The target is the Peptidase M15A C-terminal domain-containing protein from Prevotellaceae.

Target sequence: MNRTINTIEKDFFLTPHFSLKEMTSSATATQLHITNCPNATQIARLKALCEHVLEPLRNRFGAIRITSGFRSERLNSALCANSLSQHTFGEAADIYVPNRERGLEMFHFICQHCTFDQLLLERKRKTPSFWLHVSYKSDRRYNRNMAVDLTDHYRDFK

Starting minibinder: EDEEIREMLRDYLSSAGPSNPAKDEALLVLANPAAYSRAKLRRALRFFEEHPGEFARYPRAHRLAVERLRRRL

Backbone model:
Amino acid sequence: MNRTINTIEKDFFLTPHFSLKEMTSSATATQLHITNCPNATQIARLKALCEHVLEPLRNRFGAIRITSGFRSERLNSALCANSLSQHTFGEAADIYVPNRERGLEMFHFICQHCTFDQLLLERKRKTPSFWLHVSYKSDRRYNRNMAVDLTDHYRDFK
Amino acid sequence: EDEEIREMLRDYLSSAGPSNPAKDEALLVLANPAAYSRAKLRRALRFFEEHPGEFARYPRAHRLAVERLRRRL
Repeated sequence: MNRTINTIEKDFFLTPHFSLKEMTSSATATQLHITNCPNATQIARLKALCEHVLEPLRNRFGAIRITSGFRSERLNSALCANSLSQHTFGEAADIYVPNRERGLEMFHFICQHCTFDQLLLERKRKTPSFWLHVSYKSDRRYNRNMAVDLTDHYRDFK
Repeated sequence: EDEEIREMLRDYLSSAGPSNPAKDEALLVLANPAAYSRAKLRRALRFFEEHPGEFARYPRAHRLAVERLRRRL
């Protein structure tokens, strides 16, 4: 009897434009030989995130690049220290943003058209690179709709 | 400075942990103090001062947060 069993060994679409492989891909996991497999509950949460946030966003803005979706606890430890990260629950995704103007458009679209838990617009230190962190709770009552622009002087832009 | 506060905000705002409305408000106020009334600034400051255990992983950012909010009041 295997002591570690991956519940998913094959790619499939969670929603029309987002597959399990896309939502679980990680260059860090590949480099470090870390298995990054969500269980059934985590997959259900990823599907809900895709349905309620990522698909609407994709329909409005075209193809979007997911830079981080689900993270196993081992992968999350390799990337950050927070053991309670929403990524480890399958509730969150980080989205590549090419510049602040596009990031603000996506940020405001999500605020106006989606229910979500947390939405952060962030900038990598000393680079022109941006990303959005967005989370969605499958029990809709727990979505807080908390949106924070963590980039400089545009925080008041709502 | 700002980077340390930003890292603390990112960590706590992206946490899957149980919801705490007072902590959530304090974090939102810290992220954009100019958007909030003096009453909310005082309430956020009080939360940071009275609950240092909630921010124990970021002791320097916690001190900087208290200083930032005090300067605005």

Every structure and binding change described here came from computation, and none was observed in an experiment.

## Step 1: S15L/A16P/A34S/R38P

When S15L/A16P/A34S/R38P was introduced, the predicted complex was far weaker, with no reliable binding pose. Binder A16, in the loop after helix 1, had formed a backbone-to-backbone hydrogen bond with target L84 and packed against Q86 and F89. Proline lacks a backbone NH and restricts the chain, so A16P was a plausible culprit. Binder S15 had only grazed the target, and A34 and R38 had no lasting contacts, but any of these changes could have contributed.

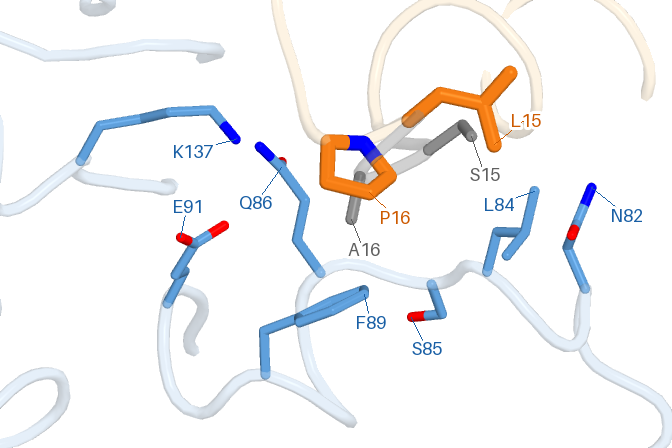
A16P and S15L near target L84, Q86 and F89, with old side chains in gray, new ones in orange and target residues in blue. Throughout, dashed lines are the polar contacts of just the one model drawn; the discussion ignores those that don't recur across predictions.

## Step 2: D24L

My read of the prediction for D24L was a large loss in affinity. On binder helix 2, D24 had made a salt bridge with target R144 while resting against M146, and the leucine variant gave no dependable pose. Leucine might suit the methionine, but it cannot pair with an arginine's charge, which probably explained the loss.

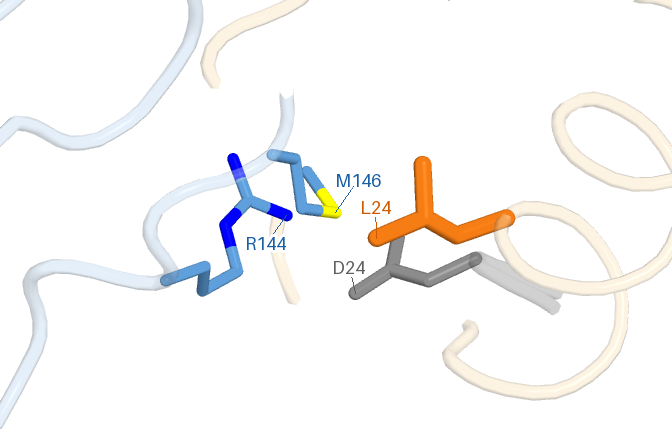
D24L beside target R144 and M146.

## Step 3: R6F/S14N

Checked in silico, R6F/S14N looked like a major downgrade, and the binder could not be placed with confidence. Both positions lie on helix 1. Binder R6 had only brushed target L150, whereas S14 had packed against H133 and hydrogen-bonded through its backbone to Q86 and Q118. Asparagine may have been too large for that spot, though its effect could not be separated from the phenylalanine's.

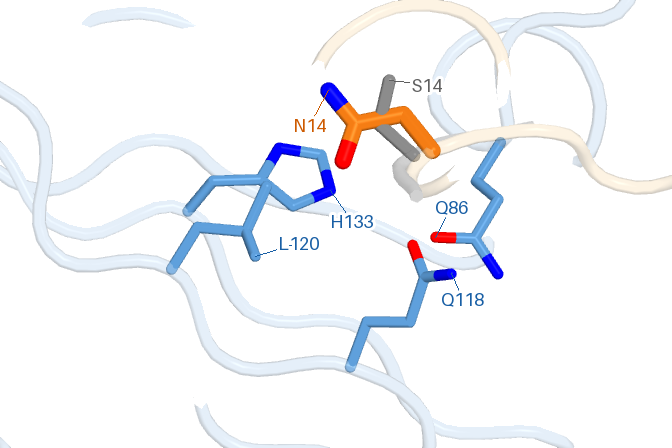
S14N among target Q86, Q118, L120 and H133.

## Step 4: L13G/R57Q

Against the working design, still the starting sequence, L13G/R57Q was predicted to underperform badly, with no convincing pose. Binder L13 had lain on L120 and V148 of the target's strands, its backbone bonded to Q118. Glycine removes that hydrophobic side chain and tends to loosen a helix. This seemed the likelier cause, since binder R57, in a loop, had scarcely reached target N82.

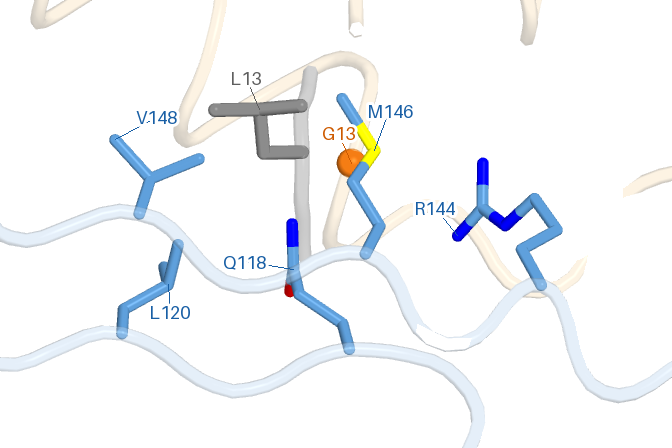
L13G over target Q118, L120 and V148.

## Step 5: R6N

As far as predicted binding went, R6N was about neutral. In place of the arginine's glancing contact with target L150, the asparagine hydrogen-bonded to that residue's backbone. A new hydrogen bond often just replaces one to water, which may be why it brought no clear gain. The working design kept R6.

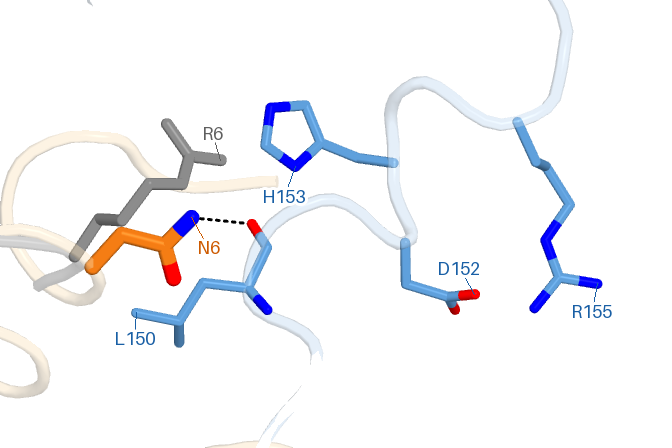
R6N near target L150 and H153.

## Step 6: L13P/S14Y

The binder with L13P/S14Y was expected to bind far less avidly than the working design, and no trustworthy pose emerged. Binder residues 13 and 14 had made backbone bonds to target Q118 and Q86 and covered L120, V148 and H133. Proline could have distorted the end of helix 1, and tyrosine could have crowded the space a serine had filled.

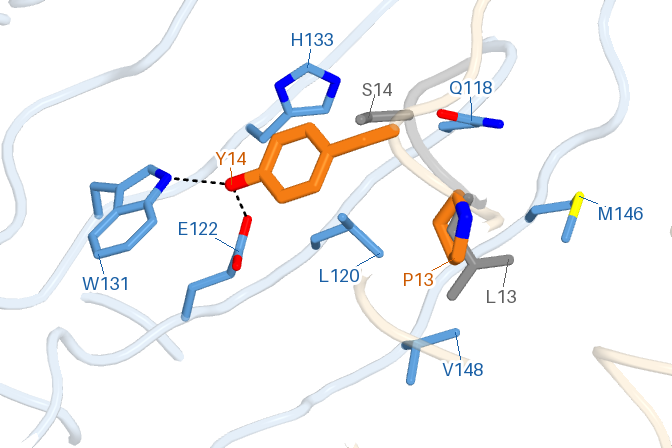
S14Y and L13P facing target Q118, L120, H133 and V148.

## Step 7: E1M

With E1M introduced, the modelled complex was tighter. The glutamate at the binder's N-terminus had made no persistent contact, and the methionine only skimmed target H153. Meanwhile, binder S14 lost its backbone hydrogen bond to target Q118, so the contacts did not really explain the gain. E1M went into the working design.

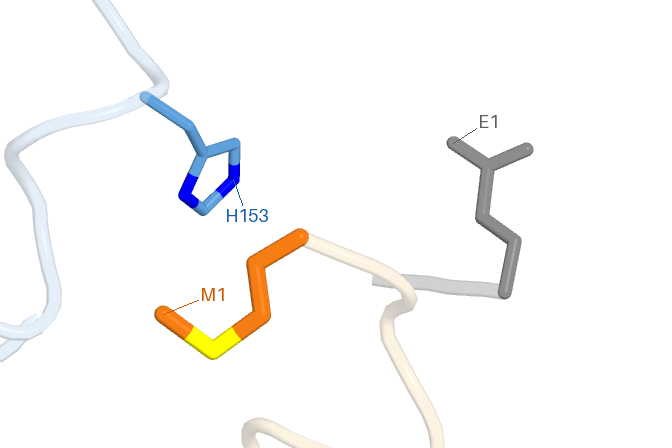
E1M near target H153, with the old binder laid onto the new pose.

## Step 8: R6L/L9M/S19W/L28F

I read R6L/L9M/S19W/L28F as a probable steep drop in computed affinity, with no well-defined pose. Binder R6 had by then been hydrogen-bonding to target H153 and the L150 backbone, which a leucine side chain cannot do. Binder L9 and L28 had packed against target L150 and M146 respectively, and S19 had sat just within reach of R144. Lost polar contacts or added aromatic bulk could each have been responsible.

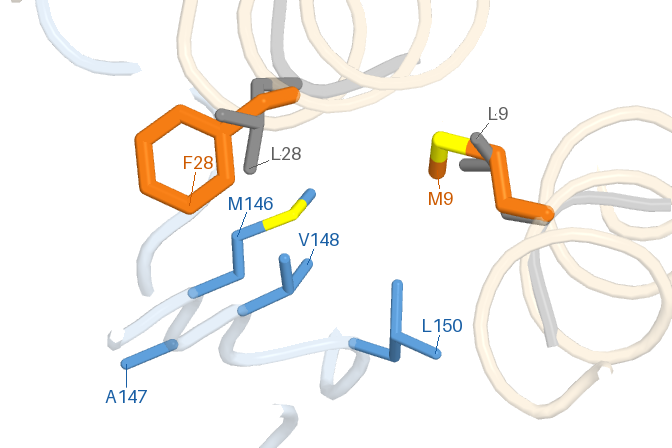
L28F and L9M along target M146, V148 and L150.

## Step 9: S14T/G17Q

In silico, S14T/G17Q looked like a big upgrade. Binder T14 kept the serine's backbone pairing with target Q86 and its packing on H133, while Q17 settled against L84, which the glycine had hardly touched. Binder S15 gained a backbone bond to target Q118, although L13 slipped off L120.

Threonine's extra methyl may have filled its site better, and replacing glycine may have steadied the loop. This step alone could not divide the credit, and both mutations were carried forward.

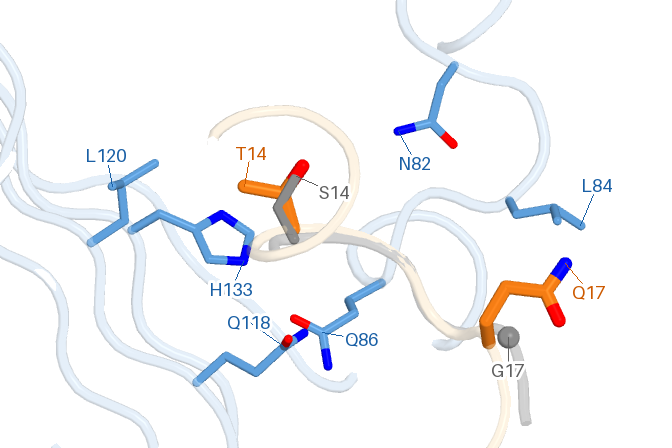
S14T and G17Q near target L84, Q86 and H133.

## Step 10: L27I

L27I was predicted to outperform the working design. The leucine on binder helix 2 had made no regular contact, but the isoleucine packed against target M146. Binder Y12 also came onto M146, and L13 regained L120. Branching closer to the backbone apparently gave a better fit to this hydrophobic patch at the same size, and I27 was kept.

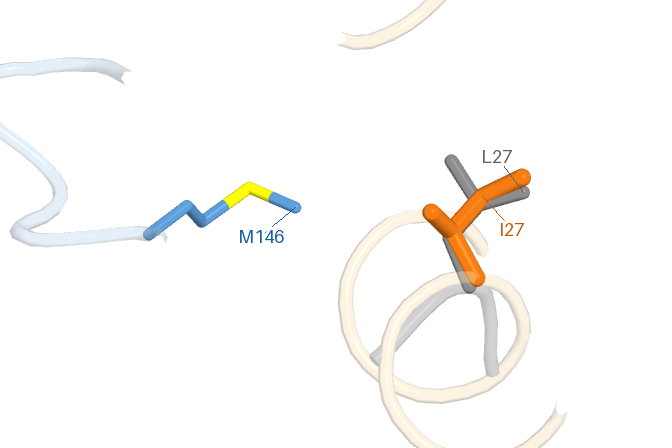
L27I beside target M146.

## Step 11: T14H/A16Y

For modelled binding, T14H/A16Y was strongly detrimental. Binder H14 stayed on target H133, reached L120 and hydrogen-bonded to E122, but the backbone pairing with Q86 was gone. Y16 kept the alanine's contacts and added packing on target L84. Elsewhere, binder R6 lost a salt bridge with target E122, and R10 came off L120. The larger rings may have displaced helix 1, and their extra contacts did not make up for what was lost.

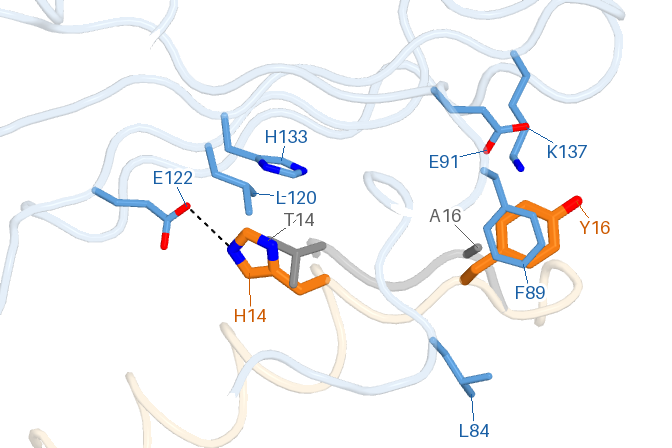
A16Y and T14H near target L84, F89, E122 and H133.

## Step 12: R10H/Y12I

The R10H/Y12I binder was expected to hold the target much less avidly than the working design. On helix 1, R10 had formed a salt bridge with target E122 and lain across L120 and W131, whereas histidine made only a hydrogen bond to E122. Binder I12 gave up the tyrosine's packing on target M146. Binder R6 also lost its bonds to target E122 and L150, and S15 its bond to Q118, suggesting a general loosening that could not be pinned on either mutation.

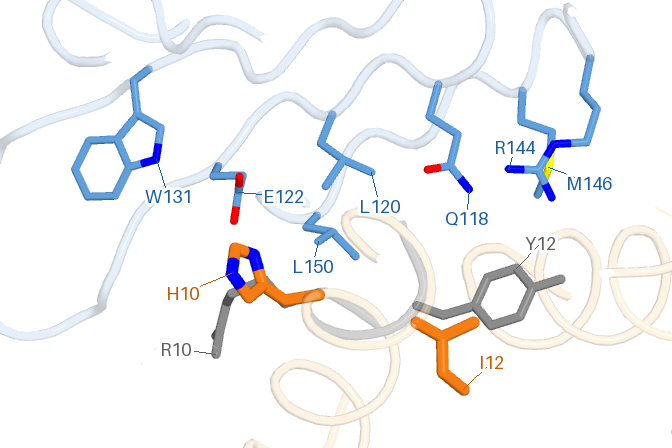
R10H and Y12I near target E122, W131 and M146.

## Step 13: R10S/L13M/S19P/L28V

When R10S/L13M/S19P/L28V went in, the predicted complex became tighter. Binder S10 traded the arginine's salt bridge and packing for a hydrogen bond to target E122, and no longer put a positive charge near R125. Flexible M13 kept the leucine's contacts with target L120, M146 and V148 and added packing on Q118. Binder V28 stayed on M146, while P19 dropped the serine's contact with R144.

Binder T14 also reached target W131 and Q17 hydrogen-bonded to R144, though A16 left Q86. Less repulsion and closer packing may both have helped. All four mutations joined the working design, with no single one shown to be responsible.

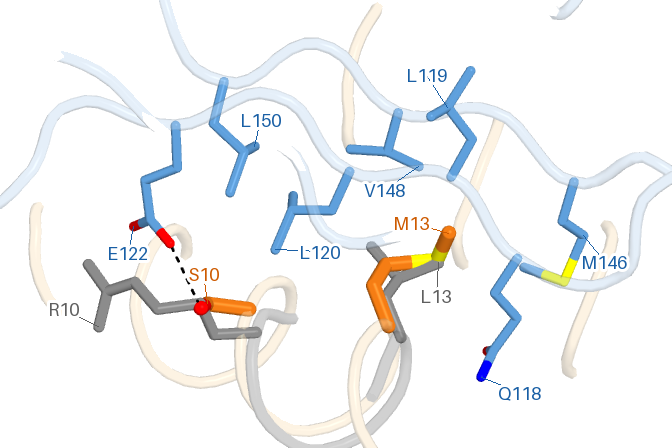
L13M and R10S facing target Q118, L120, E122 and V148.

## Step 14: T14S

My take on T14S was a large predicted loss of affinity. Binder T14 had packed against target W131 and H133 and paired with the Q86 backbone, but serine made only faint contact with L120 and H133. Binder M13 and S15 lost their backbone bonds to target Q118, with Y12 making one instead, and Q17 let go of R144.

Serine had supported a pose in the starting design, but here threonine's methyl seemed to hold the whole segment in place. That suggested S14T had contributed in step 9.

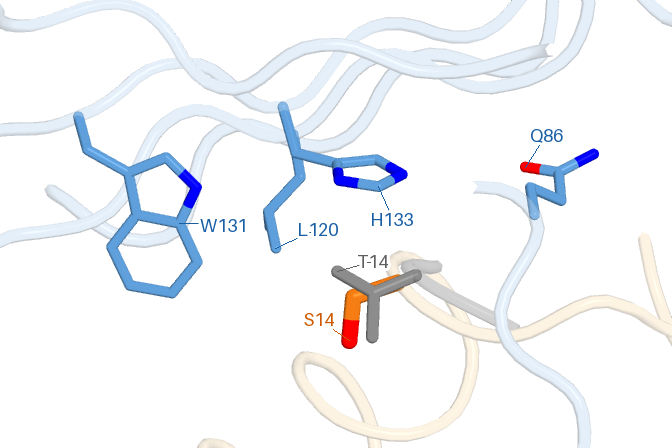
T14S beside target Q86, W131 and H133.

## Step 15: Q17L

Tested in silico, Q17L looked like a downgrade. The glutamine in the binder's loop had hydrogen-bonded to target R144, while leucine merely grazed L84. Binder S15 also lost its bonds to target N82 and Q118, and T14 came off W131. The polar amide probably helped position the loop in a way that a similarly sized hydrocarbon could not.

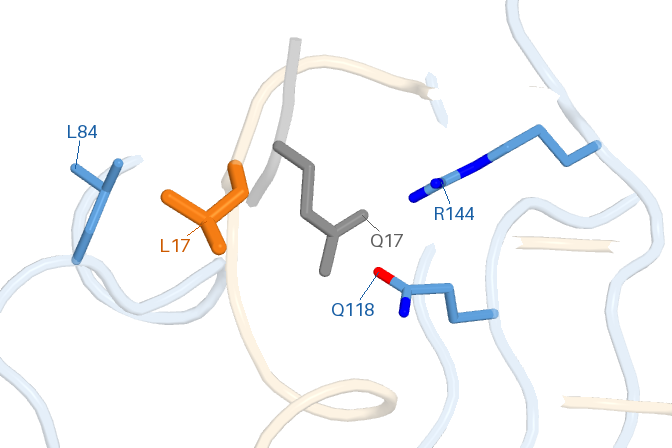
Q17L near target L84, Q118 and R144.

## Step 16: M1L/M13A/A16Q/I27Y

M1L/M13A/A16Q/I27Y fell far short of the working design in the prediction and yielded no credible pose. Alanine removed most of the binder's M13 side chain, which had spanned target Q118, L120, M146 and V148. Binder positions 16 and 27 grew bulkier where they had met target F89 and M146, and M1 had been resting on L150. I suspected M13A most, in line with step 4, but neither step changed position 13 alone.

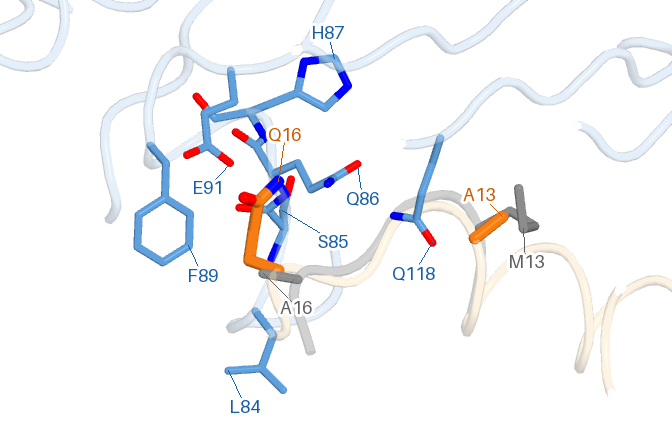
M13A and A16Q near target L84, F89 and Q118, with the variant laid onto the earlier design's pose.

## Step 17: A16T

In terms of computed binding, A16T was detrimental. Binder T16 kept the backbone pairing with target L84 and added another hydrogen bond to that backbone, but it lost the alanine's packing on F89. Binder Q17 also parted from target R144. A small nonpolar side chain seemed to suit this spot better than a branched, polar one.

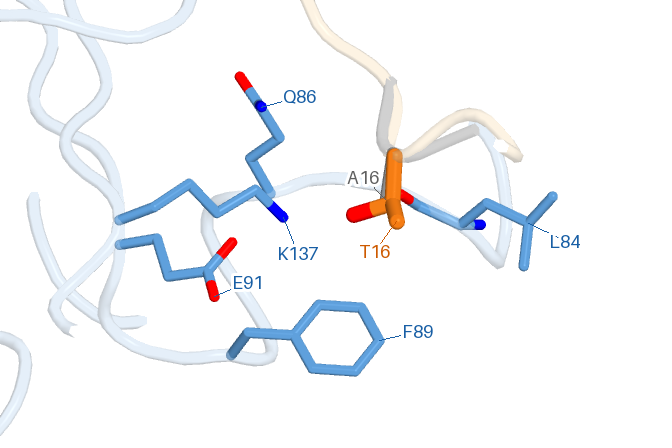
A16T beside target L84, Q86 and F89.

## Step 18: D24N

With D24N, the binder was predicted to bind far less avidly than the working design. Binder N24 still packed against target M146, but the salt bridge with R144 became a neutral hydrogen bond, and Q17 lost its own bond to that arginine. Asparagine nearly matches aspartate in shape, so this result, together with D24L, pointed to the negative charge as the important feature.

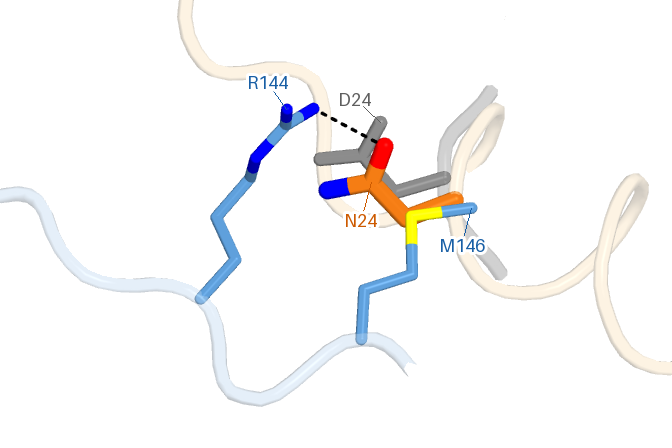
D24N beside target R144 and M146.

## The resulting design

The best design overall came from step 13 and carried E1M/R10S/L13M/S14T/G17Q/S19P/L27I/L28V. It was predicted to bind far better than the start, with a confidently modelled interface.

Final sequence: MDEEIREMLSDYMTSAQPPNPAKDEAIVVLANPAAYSRAKLRRALRFFEEHPGEFARYPRAHRLAVERLRRRL

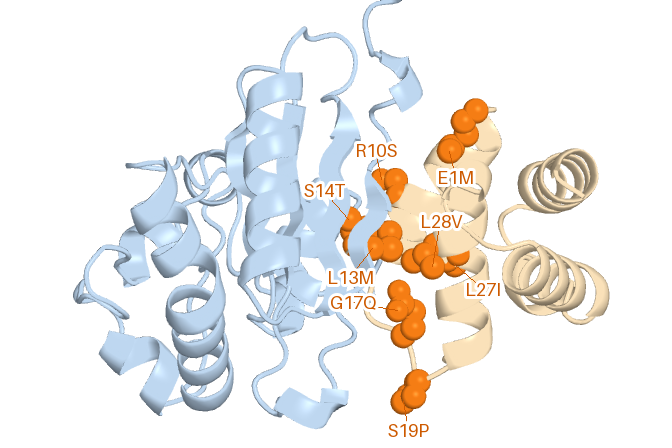
The whole final complex, with the target in pale blue, the binder in pale orange and side chains that differ from the start as orange spheres.

## What this target wants

The predictions favored a close fit at the end of binder helix 1 and the following loop, where residues 13 to 16 made backbone hydrogen bonds to target Q118, Q86 and L84. Position 14 did best as threonine against target W131 and H133, and position 16 as alanine against F89. Target R144 was best served by a negative charge at binder position 24, supported by glutamine at 17.

The models also favored hydrophobic cover for the target's strands. Methionine or leucine at binder position 13 lay across target L120, M146 and V148, while binder Y12, I27 and V28 gathered around M146. Binder M1 and L9 covered target L150. Near target E122, binder R6 supplied a salt bridge and S10 a hydrogen bond, so arginine at 10 was dispensable in that combination.

The clearest things to avoid, from single mutations, were neutralizing binder D24, trimming T14 to serine, and putting threonine at 16 or leucine at 17. Variants with glycine, alanine or proline at 13, proline at 16, or larger residues at 14 or 16 were also predicted to bind much worse, though those changes always came with others. Extra contacts were no guarantee of improvement, and the predictions favored side chains that fitted while leaving the backbone pairing and the R144 salt bridge intact.